# Reading a Binding Surface: Replacements in a Two-Helix Minibinder

The surface this binder covers is a largely nonpolar patch with charged and polar residues around its edge. It belongs to the PTS EIIA type-2 domain-containing protein from Pediococcus stilesii, and the binder is a 79-residue minibinder. Structures and binding changes alike were computed, and no experiment has confirmed them.

Target sequence: MIKVEYVELKQQIKSDVVNEEISRQVEIFFGINAKEALASIEKRNLSGTTKIEKDFYLPHVETNAQEQGILLIHYYDLNNTKQTALVMVVNSRNPDKKLEEIMGILLNSKNINKMKHCNSNEEFRRLIQEGD

Starting binder sequence: QNNISSFYLLFLLDLIIIVLLLEEIIKLIEELEEEEDEEEKEEIIEEIKEKIKAVVQNMQQPEGYLQMFEEEIERRKQQ

Here is the predicted structure of the unmutated complex.
């Protein structure tokens, strides 16, 4: 079973520390060491950005930990513009097929826009269940 | 033991990223065609350039996975 989590961070976050803050949230929700999560995100970004839109970011964490899943994060930049990150936490040694299914549901323009407007874990889970 | 299956999800994700970036480029081109303000046009053009660069950079990952799959297939033939 995979984890499906949502969090809104009310404070403004500078662009150069966004990955650190995302990594702290990954530690909170998945129990993965924040420094390891940060290193994984930065390693993937060396192979090309995963910032799809100005306000939509798709960071990846590869882990050997038991917990895998997704974390939807809303946060604000220094201009108070709402930003959305969908964090993919993948156990590369034992990937869960449910995660593949959820990626297929969520990663399109329509559902990316819906994720930007989610306000709770319940809305996020409902989006996955209704998944078109 | 699960080298192929462990790369499959990451490979799929990288392909999805490329598709999403291409879709964003198309939207930006449509936006550029409708924009009349030259300053806004320049900002859209710069964003398009950044996304094209991102697509090219991300495309290098799937080629690496193909090489890994080919090597694994060849290794299994040598049993």
């Amino acid at each position: 079973m995979i984890k499906v989590e949502y969090v809104e961070l009310k404070q403004q976050i500078k662009s150069d520390v966004v990955n650190e803050e995302i990594s702290r949230q990954v530690e909170i929700f998945f129990g993965i060491n924040a420094k390891e999560a940060l290193a994984s995100i930065e390693k993937r970004n060396l192979s090309g950005t995963t910032k799809i839109e100005k306000d939509f970011y798709l960071p990846h964490v590869e882990t050997n930990a038991q917990e895998q899943g997704i974390l939807l994060i809303h946060y604000y930049d220094l201009n108070n513009t709402k930003q959305t990150a969908l964090v993919m936490v993948v156990n590369s040694r034992n990937p869960d097929k449910k995660l593949e299914e959820i990626m297929g549901i969520l990663l399109n323009s329509k559902n990316i826009n819906k994720m930007k407007h989610c306000n709770s874990n319940e809305e996020f889970r409902r989006l996955i269940q209704e998944g078109d | 033991q699960n080298n192929i299956s462990s790369f499959y999800l990451l490979f799929l994700l990288d392909l999805i990223i490329i598709v999403l970036l291409l879709e964003e480029i198309i939207k930006l081109i449509e936006e550029l065609e409708e924009e009349e303000d030259e300053e806004e046009k320049e900002e859209i053009i710069e964003e398009i350039k950044e996304k094209i660069k991102a697509v090219v950079q991300n495309m290098q990952q799937p080629e690496g996975y193909l090489q890994m799959f080919e090597e694994e297939i060849e290794r299994r033939k040598q049993q």

In the starting model, the binder's helix 1 laid L9, L13, I17 and L20 over a patch that included the target's I52, H60, V90, M103 and I112. Around these, binder Y8 hydrogen bonded to target E100, and binder D14 formed a salt bridge with target R44. Helix 2 supplied mostly polar contacts through K51, Q57, N58 and Q61. Each mutant below was compared with the template, meaning the best design so far.

## 1. I17L/L21I/E23Y/Q57K

Put simply, the I17L/L21I/E23Y/Q57K mutant was predicted to stick to the target far less tightly, so the template stood. On helix 1, I17 had covered target I52, L58 and H60, L21 had touched I52, and E23 had only grazed S109. On helix 2, Q57 had hydrogen bonded to the backbone of L46. The new side chains had no dependable modelled placement. Q57K may have hurt by putting a charge where a neutral side chain had fitted.

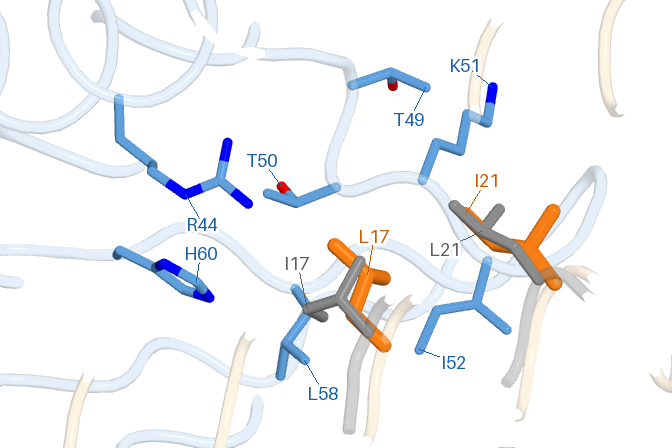
Close-up of I17L and L21I, with the old side chains gray, the new ones orange and target residues including I52, L58 and H60 blue. In every panel, a dashed line is a polar contact in that particular model; a bond that most other predictions lack is treated as absent in the text.

## 2. L10K/L13Q

Logged for L10K/L13Q: predicted affinity for the target worsened, and the template was kept. Both positions lie on helix 1. L10 had rested on target V90; K10 instead formed a salt bridge with E62. L13 had touched H60, M88 and M103, but Q13 kept only M103. Neighboring L9 also lost V90. The new salt bridge probably did not repay the lost nonpolar contact.

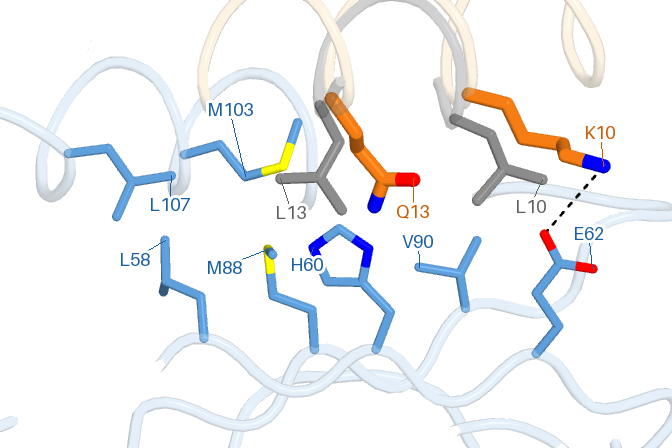
Close-up of L10K and L13Q beside target residues including H60, E62, V90 and M103.

## 3. Y8P/L20V

Under Y8P/L20V, affinity for the target was predicted to go down sharply, and the template was unchanged. Y8, near the start of helix 1, had packed against target E100 and hydrogen bonded to it. Farther along, L20 had filled a space between I52, L107 and I112. Neither replacement was placed reliably. A proline side chain cannot form a hydrogen bond, which likely contributed, though the smaller valine may have mattered too.

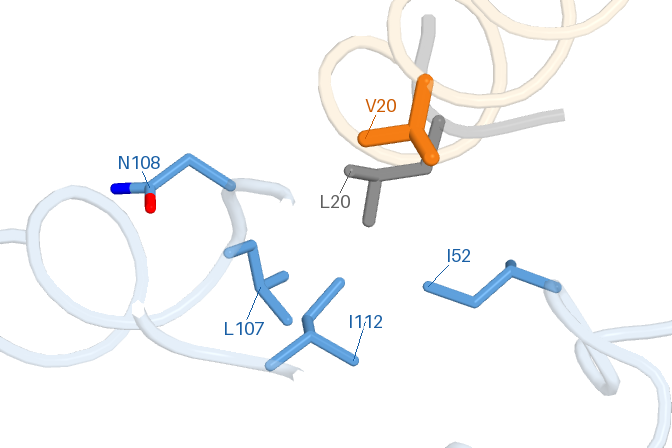
Close-up of L20V beside target residues I52, L107, N108 and I112.

## 4. S6Q/L9D/E24F/K27H

In terms of binding the target, the S6Q/L9D/E24F/K27H mutant was predicted to be far inferior to the template, which stayed in place. All four positions are on helix 1. L9 had sat among target V90, P95, L99, E100 and M103, S6 had touched S92, E24 had lain near the like-charged E53, and K27 had hydrogen bonded to S109. The new contacts could not be read with confidence. L9D probably did harm, since it set a negative charge in a nonpolar site beside acidic E100.

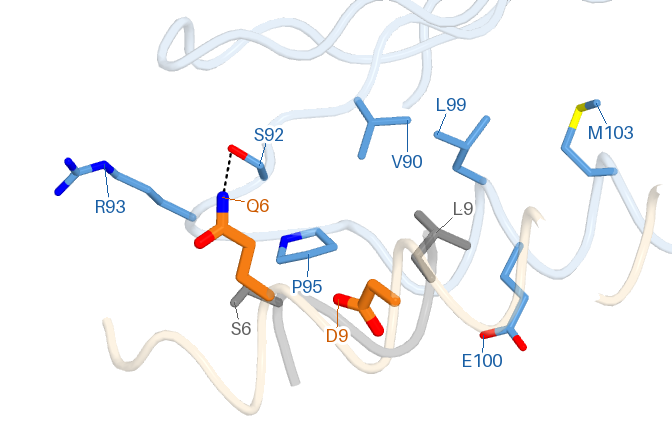
Close-up of S6Q and L9D beside target residues including S92, L99, E100 and M103.

## 5. N2D/Y8Q/L20H/E24Q

Put simply, the N2D/Y8Q/L20H/E24Q mutant was predicted to hold the target less tightly, and the template carried on. N2, in the leading loop, had made only slight contact with target R93. On helix 1, Y8 had bonded to E100, L20 had packed against I52, L107 and I112, and E24 had leaned on E53. The model gave no clear view of the replacements. Polar histidine was probably a poor substitute for L20 among those nonpolar neighbors.

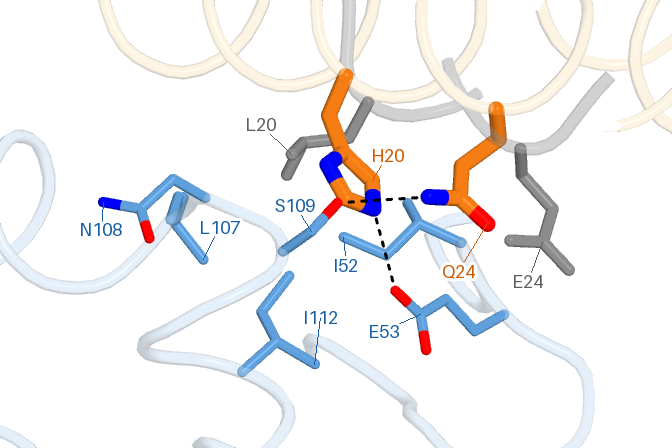
Close-up of L20H and E24Q beside target residues including I52, E53, L107 and I112.

## 6. I17F/L20I/L21V/K51Q

Logged for I17F/L20I/L21V/K51Q: affinity worsened greatly by prediction, and the template was retained. I17, L20 and L21 on helix 1 had shared contact with target I52, while binder K51 on helix 2 had hydrogen bonded to the backbone of target K51 and I52. None of these contacts could be traced in the mutant. Three replacements were nonpolar for nonpolar, so altered size may have been part of the trouble.

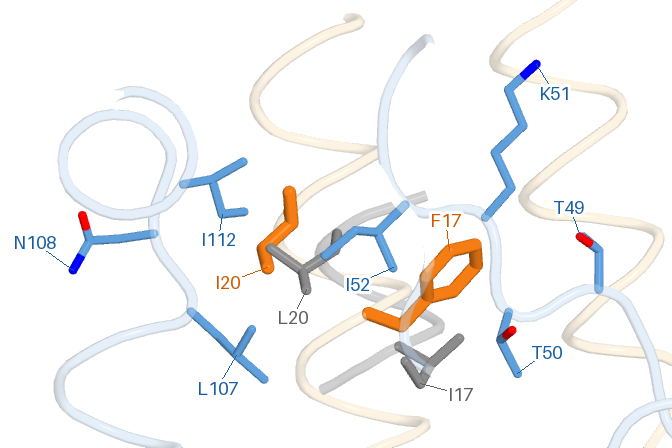
Close-up of I17F and L20I beside target residues including T50, I52, L107 and I112.

## 7. L9I/I16F/L20F/Q57S

Under L9I/I16F/L20F/Q57S, affinity for the target was expected to go down, so the template remained. On helix 1, L9 had packed among V90, P95, L99, E100 and M103, I16 against L107, and L20 against I52, L107 and I112. On helix 2, Q57 had reached the backbone of L46. The replacements' positions were uncertain. Serine is shorter than glutamine and may have fallen short of that bond, but no single replacement can be blamed.

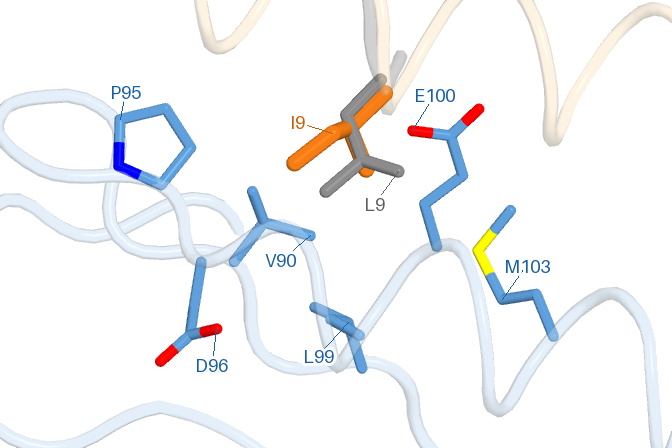
Close-up of L9I beside target residues including V90, P95, L99 and M103.

## 8. I16L/L20N/E24S/N58F

In terms of binding the target, the I16L/L20N/E24S/N58F mutant was predicted to be inferior to the template, which was kept. On helix 1, I16 had touched target L107, L20 had packed against I52, L107 and I112, and E24 had lain against E53. On helix 2, N58 had hydrogen bonded to R44 and to the backbone of T49. No new contact was clear. Phenylalanine's side chain cannot make N58's hydrogen bonds, a likely cost.

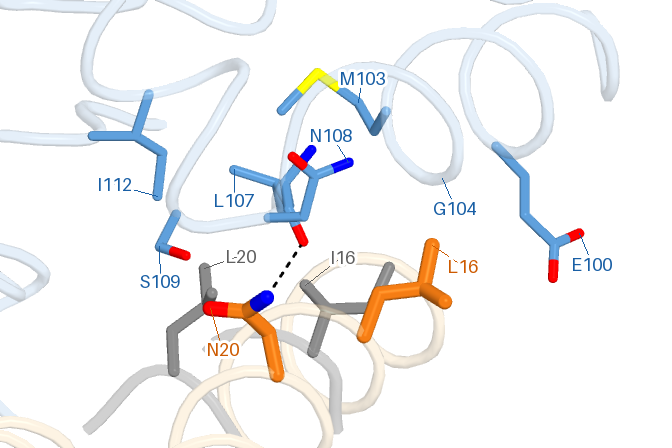
Close-up of I16L and L20N beside target residues including M103, L107 and I112.

## 9. L9M/L20F

Put simply, the L9M/L20F mutant was predicted to stick to the target less tightly, and the template stood. Both helix 1 leucines had been well surrounded, L9 by V90, P95, L99, E100 and M103, and L20 by I52, L107 and I112. Neither new side chain settled into a reliable pose. Both replacements stayed nonpolar, so a mismatch of size or shape is the likelier explanation.

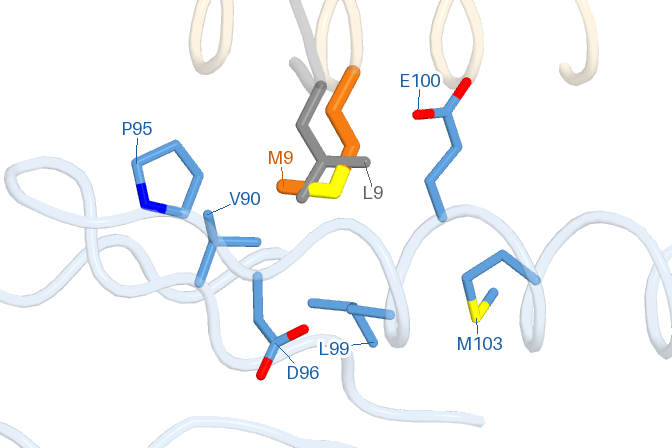
Close-up of L9M beside target residues including V90, P95, L99 and M103.

## 10. K27R/E47L

Logged for K27R/E47L: predicted affinity for the target was maintained, and the template was not replaced. K27, late in helix 1, had hydrogen bonded to target S109, and E47 on helix 2 had rested on K54. R27 and L47 made no lasting contact with the target, while L10 gained a touch on S92. The lost contacts were probably marginal ones.

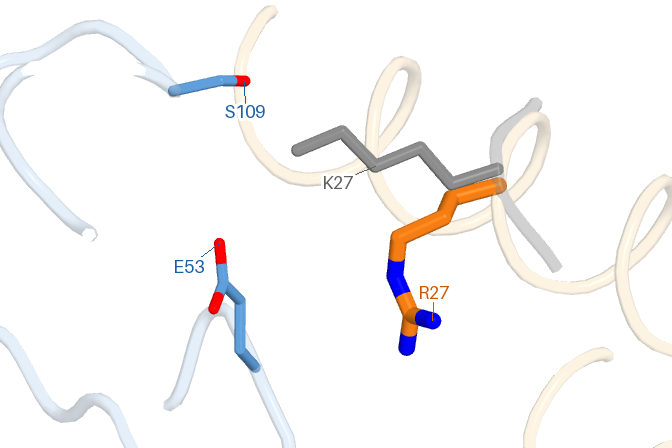
Close-up of K27R beside target residues E53 and S109.

## 11. I17V/K51F

Under I17V/K51F, affinity for the target was predicted to go up, and both replacements entered the template. On helix 1, I17 had covered I52, L58 and H60; the smaller V17 touched T50 instead. On helix 2, K51 had hydrogen bonded to the target's backbone, whereas F51 packed against I52 and E53. Q57 lost its contacts with L46 and S47. The likely benefit was F51's aromatic surface against nonpolar I52, although the two replacements were not separated.

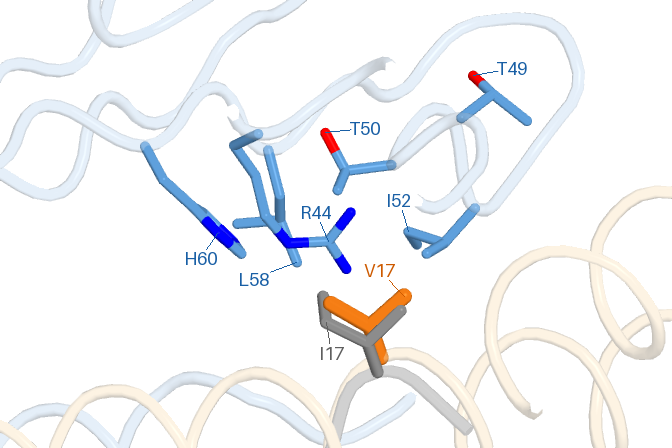
Close-up of I17V beside target residues including T50, I52, L58 and H60.

## 12. L9F/E23R

In terms of binding the target, the L9F/E23R mutant was predicted to be inferior to the template, which was left as it was. On helix 1, F9 kept L9's contacts with V90, L99, E100 and M103 and added P95. R23 kept E23's hydrogen bond to S109. Only L10's contact with V90 disappeared. The contacts do not fully explain the decline; the bulkier F9 may have crowded its surroundings.

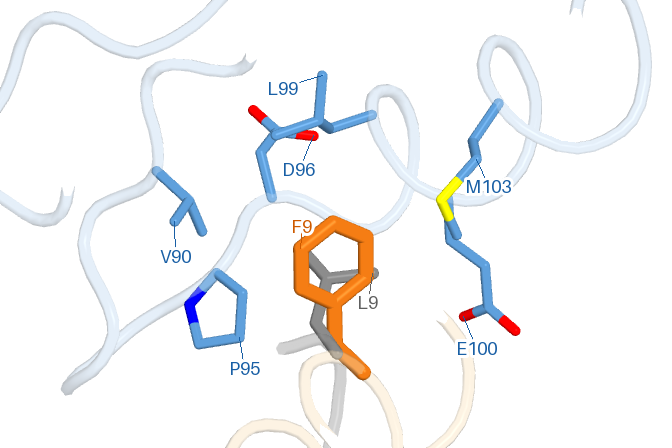
Close-up of L9F beside target residues including V90, P95, E100 and M103.

## 13. L10F/V19I/L21Q/Q61L

Put simply, the L10F/V19I/L21Q/Q61L mutant was predicted to stick to the target more tightly, and all four replacements joined the template. On helix 1, F10 kept L10's contacts with E62 and V90 and added H60. Q21 still touched I52 and now hydrogen bonded to the backbone of T49 and K51. On helix 2, L61 gained contact with R44 and S47. I19, like V19, had no steady contact. E47 lost its salt bridge with K54, and E23 its bond to S109. The broader contacts probably outweighed these losses, but their shares are unknown.

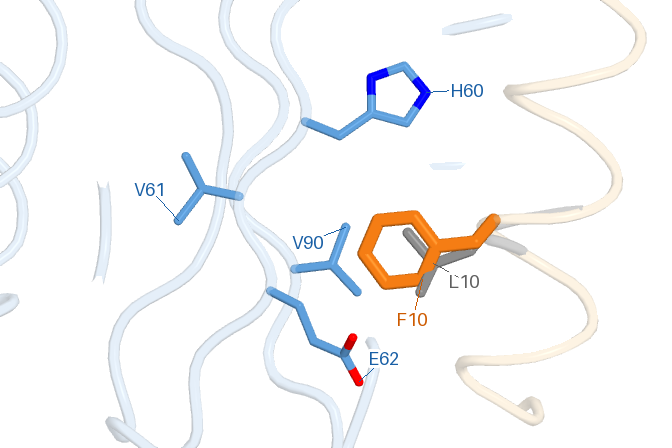
Close-up of L10F beside target residues H60, V61, E62 and V90.

## 14. F10N/L12S/V17A/F51Y

Logged for F10N/L12S/V17A/F51Y: affinity was predicted to worsen greatly, and the template was unaltered. On helix 1, F10 had packed against H60, E62 and V90, L12 against E100 and M103, and V17 against L58. On helix 2, F51 had lain on K51, I52 and E53. No replacement had a trustworthy position. Three of them shrank a nonpolar side chain or made it polar, which probably cost contact area.

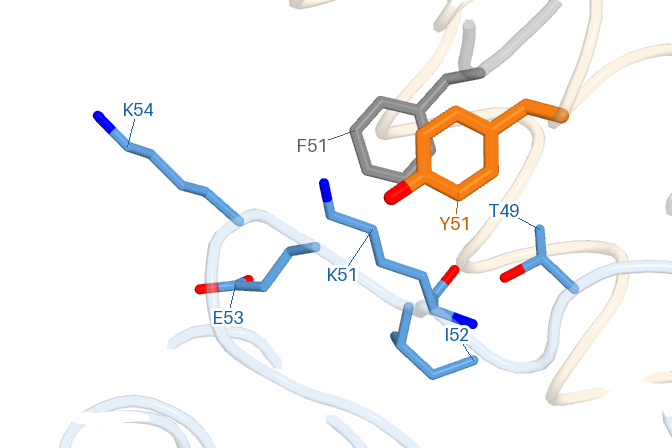
Close-up of F51Y beside target residues including K51, I52 and E53.

## 15. E23R/E47Q

Under E23R/E47Q, affinity for the target was predicted to hold steady, and the template was kept. On helix 1, both E23 and R23 made only glancing contact with S109, despite their opposite charges. On helix 2, E47's contact with K54 thinned when glutamine replaced it, and Q57 lost S47. These edge positions probably contributed little.

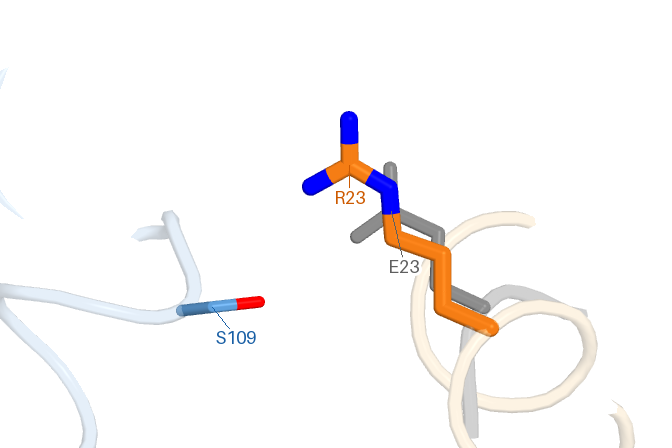
Close-up of E23R beside target residue S109.

## 16. L13E/E47R/E50L/F51L

In terms of binding the target, the L13E/E47R/E50L/F51L mutant was predicted to be far inferior to the template, which remained. On helix 1, E13 kept H60 and M103 but lost M88. On helix 2, R47 still touched K54, L50 gave up E50's salt bridge with target K51, and L51 only skimmed the K51 and I52 that F51 had covered. A charge at position 13, against nonpolar M88 and M103, was probably unfavorable.

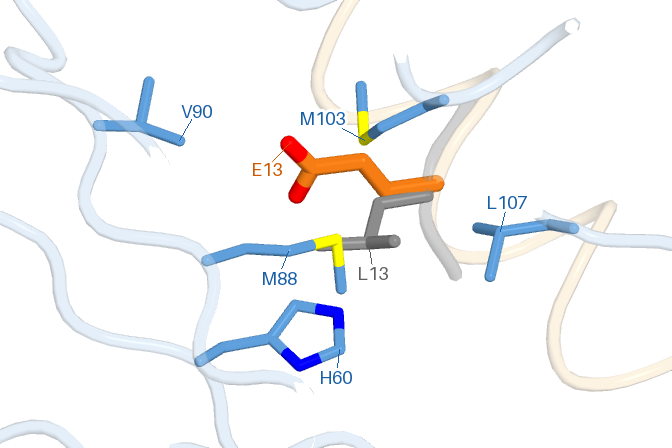
Close-up of L13E beside target residues including H60, M88 and M103.

## 17. N2E/I4Q/L12R/L20W

Put simply, the N2E/I4Q/L12R/L20W mutant was predicted to hold the target far less tightly, and the template stood. In the loop, E2 gained a salt bridge with R93, but Q4 lost I4's contacts with P95 and K97. On helix 1, R12 paired with E100 yet left M103, and W20 kept I52 and I112 while trading L107 for N108 and S109. Y8 also lost its bond to E100. The new charge pairs probably did not make up for the lost nonpolar contact.

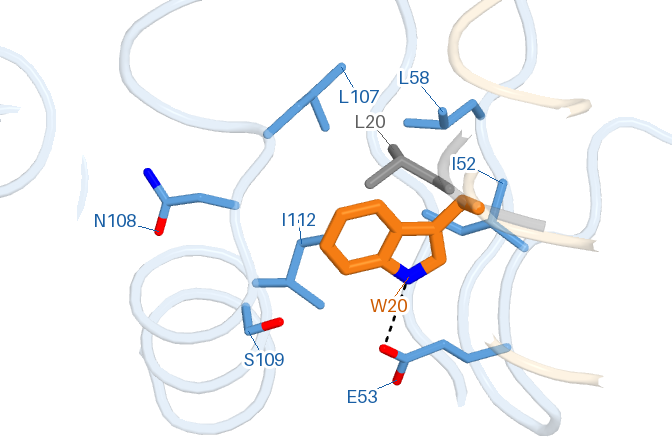
Close-up of L20W beside target residues including I52, L107, N108 and I112.

## 18. N3S/I16Y/E47Q/E63M

Logged for N3S/I16Y/E47Q/E63M: predicted affinity for the target improved, and all four replacements were carried forward. On helix 1, I16 had touched only L107; Y16 kept that contact and added M103. In the loop, N3 had merely brushed N94, and S3 touched nothing steadily. On helix 2, Q47 met K54 more faintly than E47 had, and position 63 made no steady contact before or after. Y16's larger aromatic side chain is the likeliest source of the gain, though it was not tested alone.

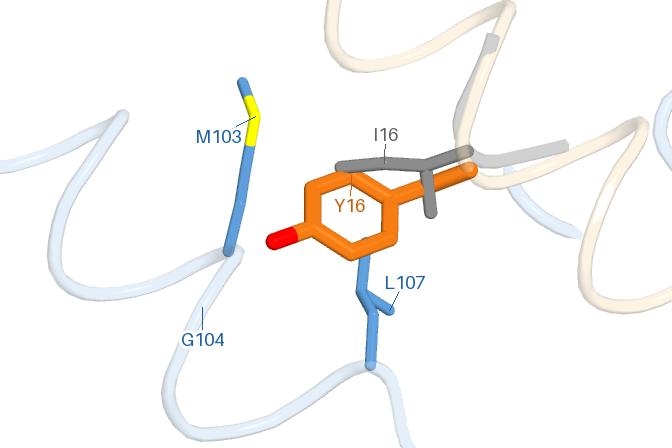
Close-up of I16Y beside target residues M103, G104 and L107.

## The best design

This last mutant was the overall best, and its predicted binding was far stronger than the starting design's.

Final binder sequence: QNSISSFYLFFLLDLYVIILQLEEIIKLIEELEEEEDEEEKEEIIEQIKEFIKAVVQNMQLPMGYLQMFEEEIERRKQQ

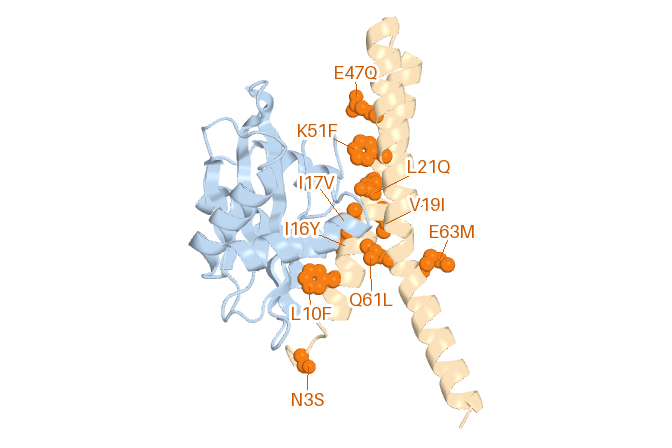
The whole final complex, with the target pale blue, the binder pale orange and the side chains that differ from the start shown as orange spheres.

## What this target wants from a binder

The predictions favor a nonpolar helix 1 face with closely matched side chains. Leucine was retained at L9, L12, L13 and L20. Every mutant that changed one of them fared worse, including those with nonpolar replacements at L9 and L20, although other changes always came along. The case at L9 is somewhat clearer, because E23R, the partner of L9F, was later tolerated alongside E47Q.

At position 10, phenylalanine suited H60, E62 and V90, while mutants with lysine or asparagine there fared worse. Position 16 favored tyrosine, which reached M103 and L107, and position 17 favored small, nonpolar valine. On helix 2, phenylalanine at position 51 covered I52; mutants with glutamine, tyrosine or leucine there did worse, always in company.

Polar groups appear useful around the edge. Y8 answers E100, D14 answers R44 and H60, Q21 meets the backbone of T49 and K51, and N58 meets R44 and T49. D14 was never varied, so its value is inferred from contacts alone. Positions 23, 27 and 47 look more forgiving, at least for some replacements.

The predictions advise against placing charged or polar side chains in the nonpolar center, even where they gain a salt bridge, and against assuming that a bulkier side chain there will help.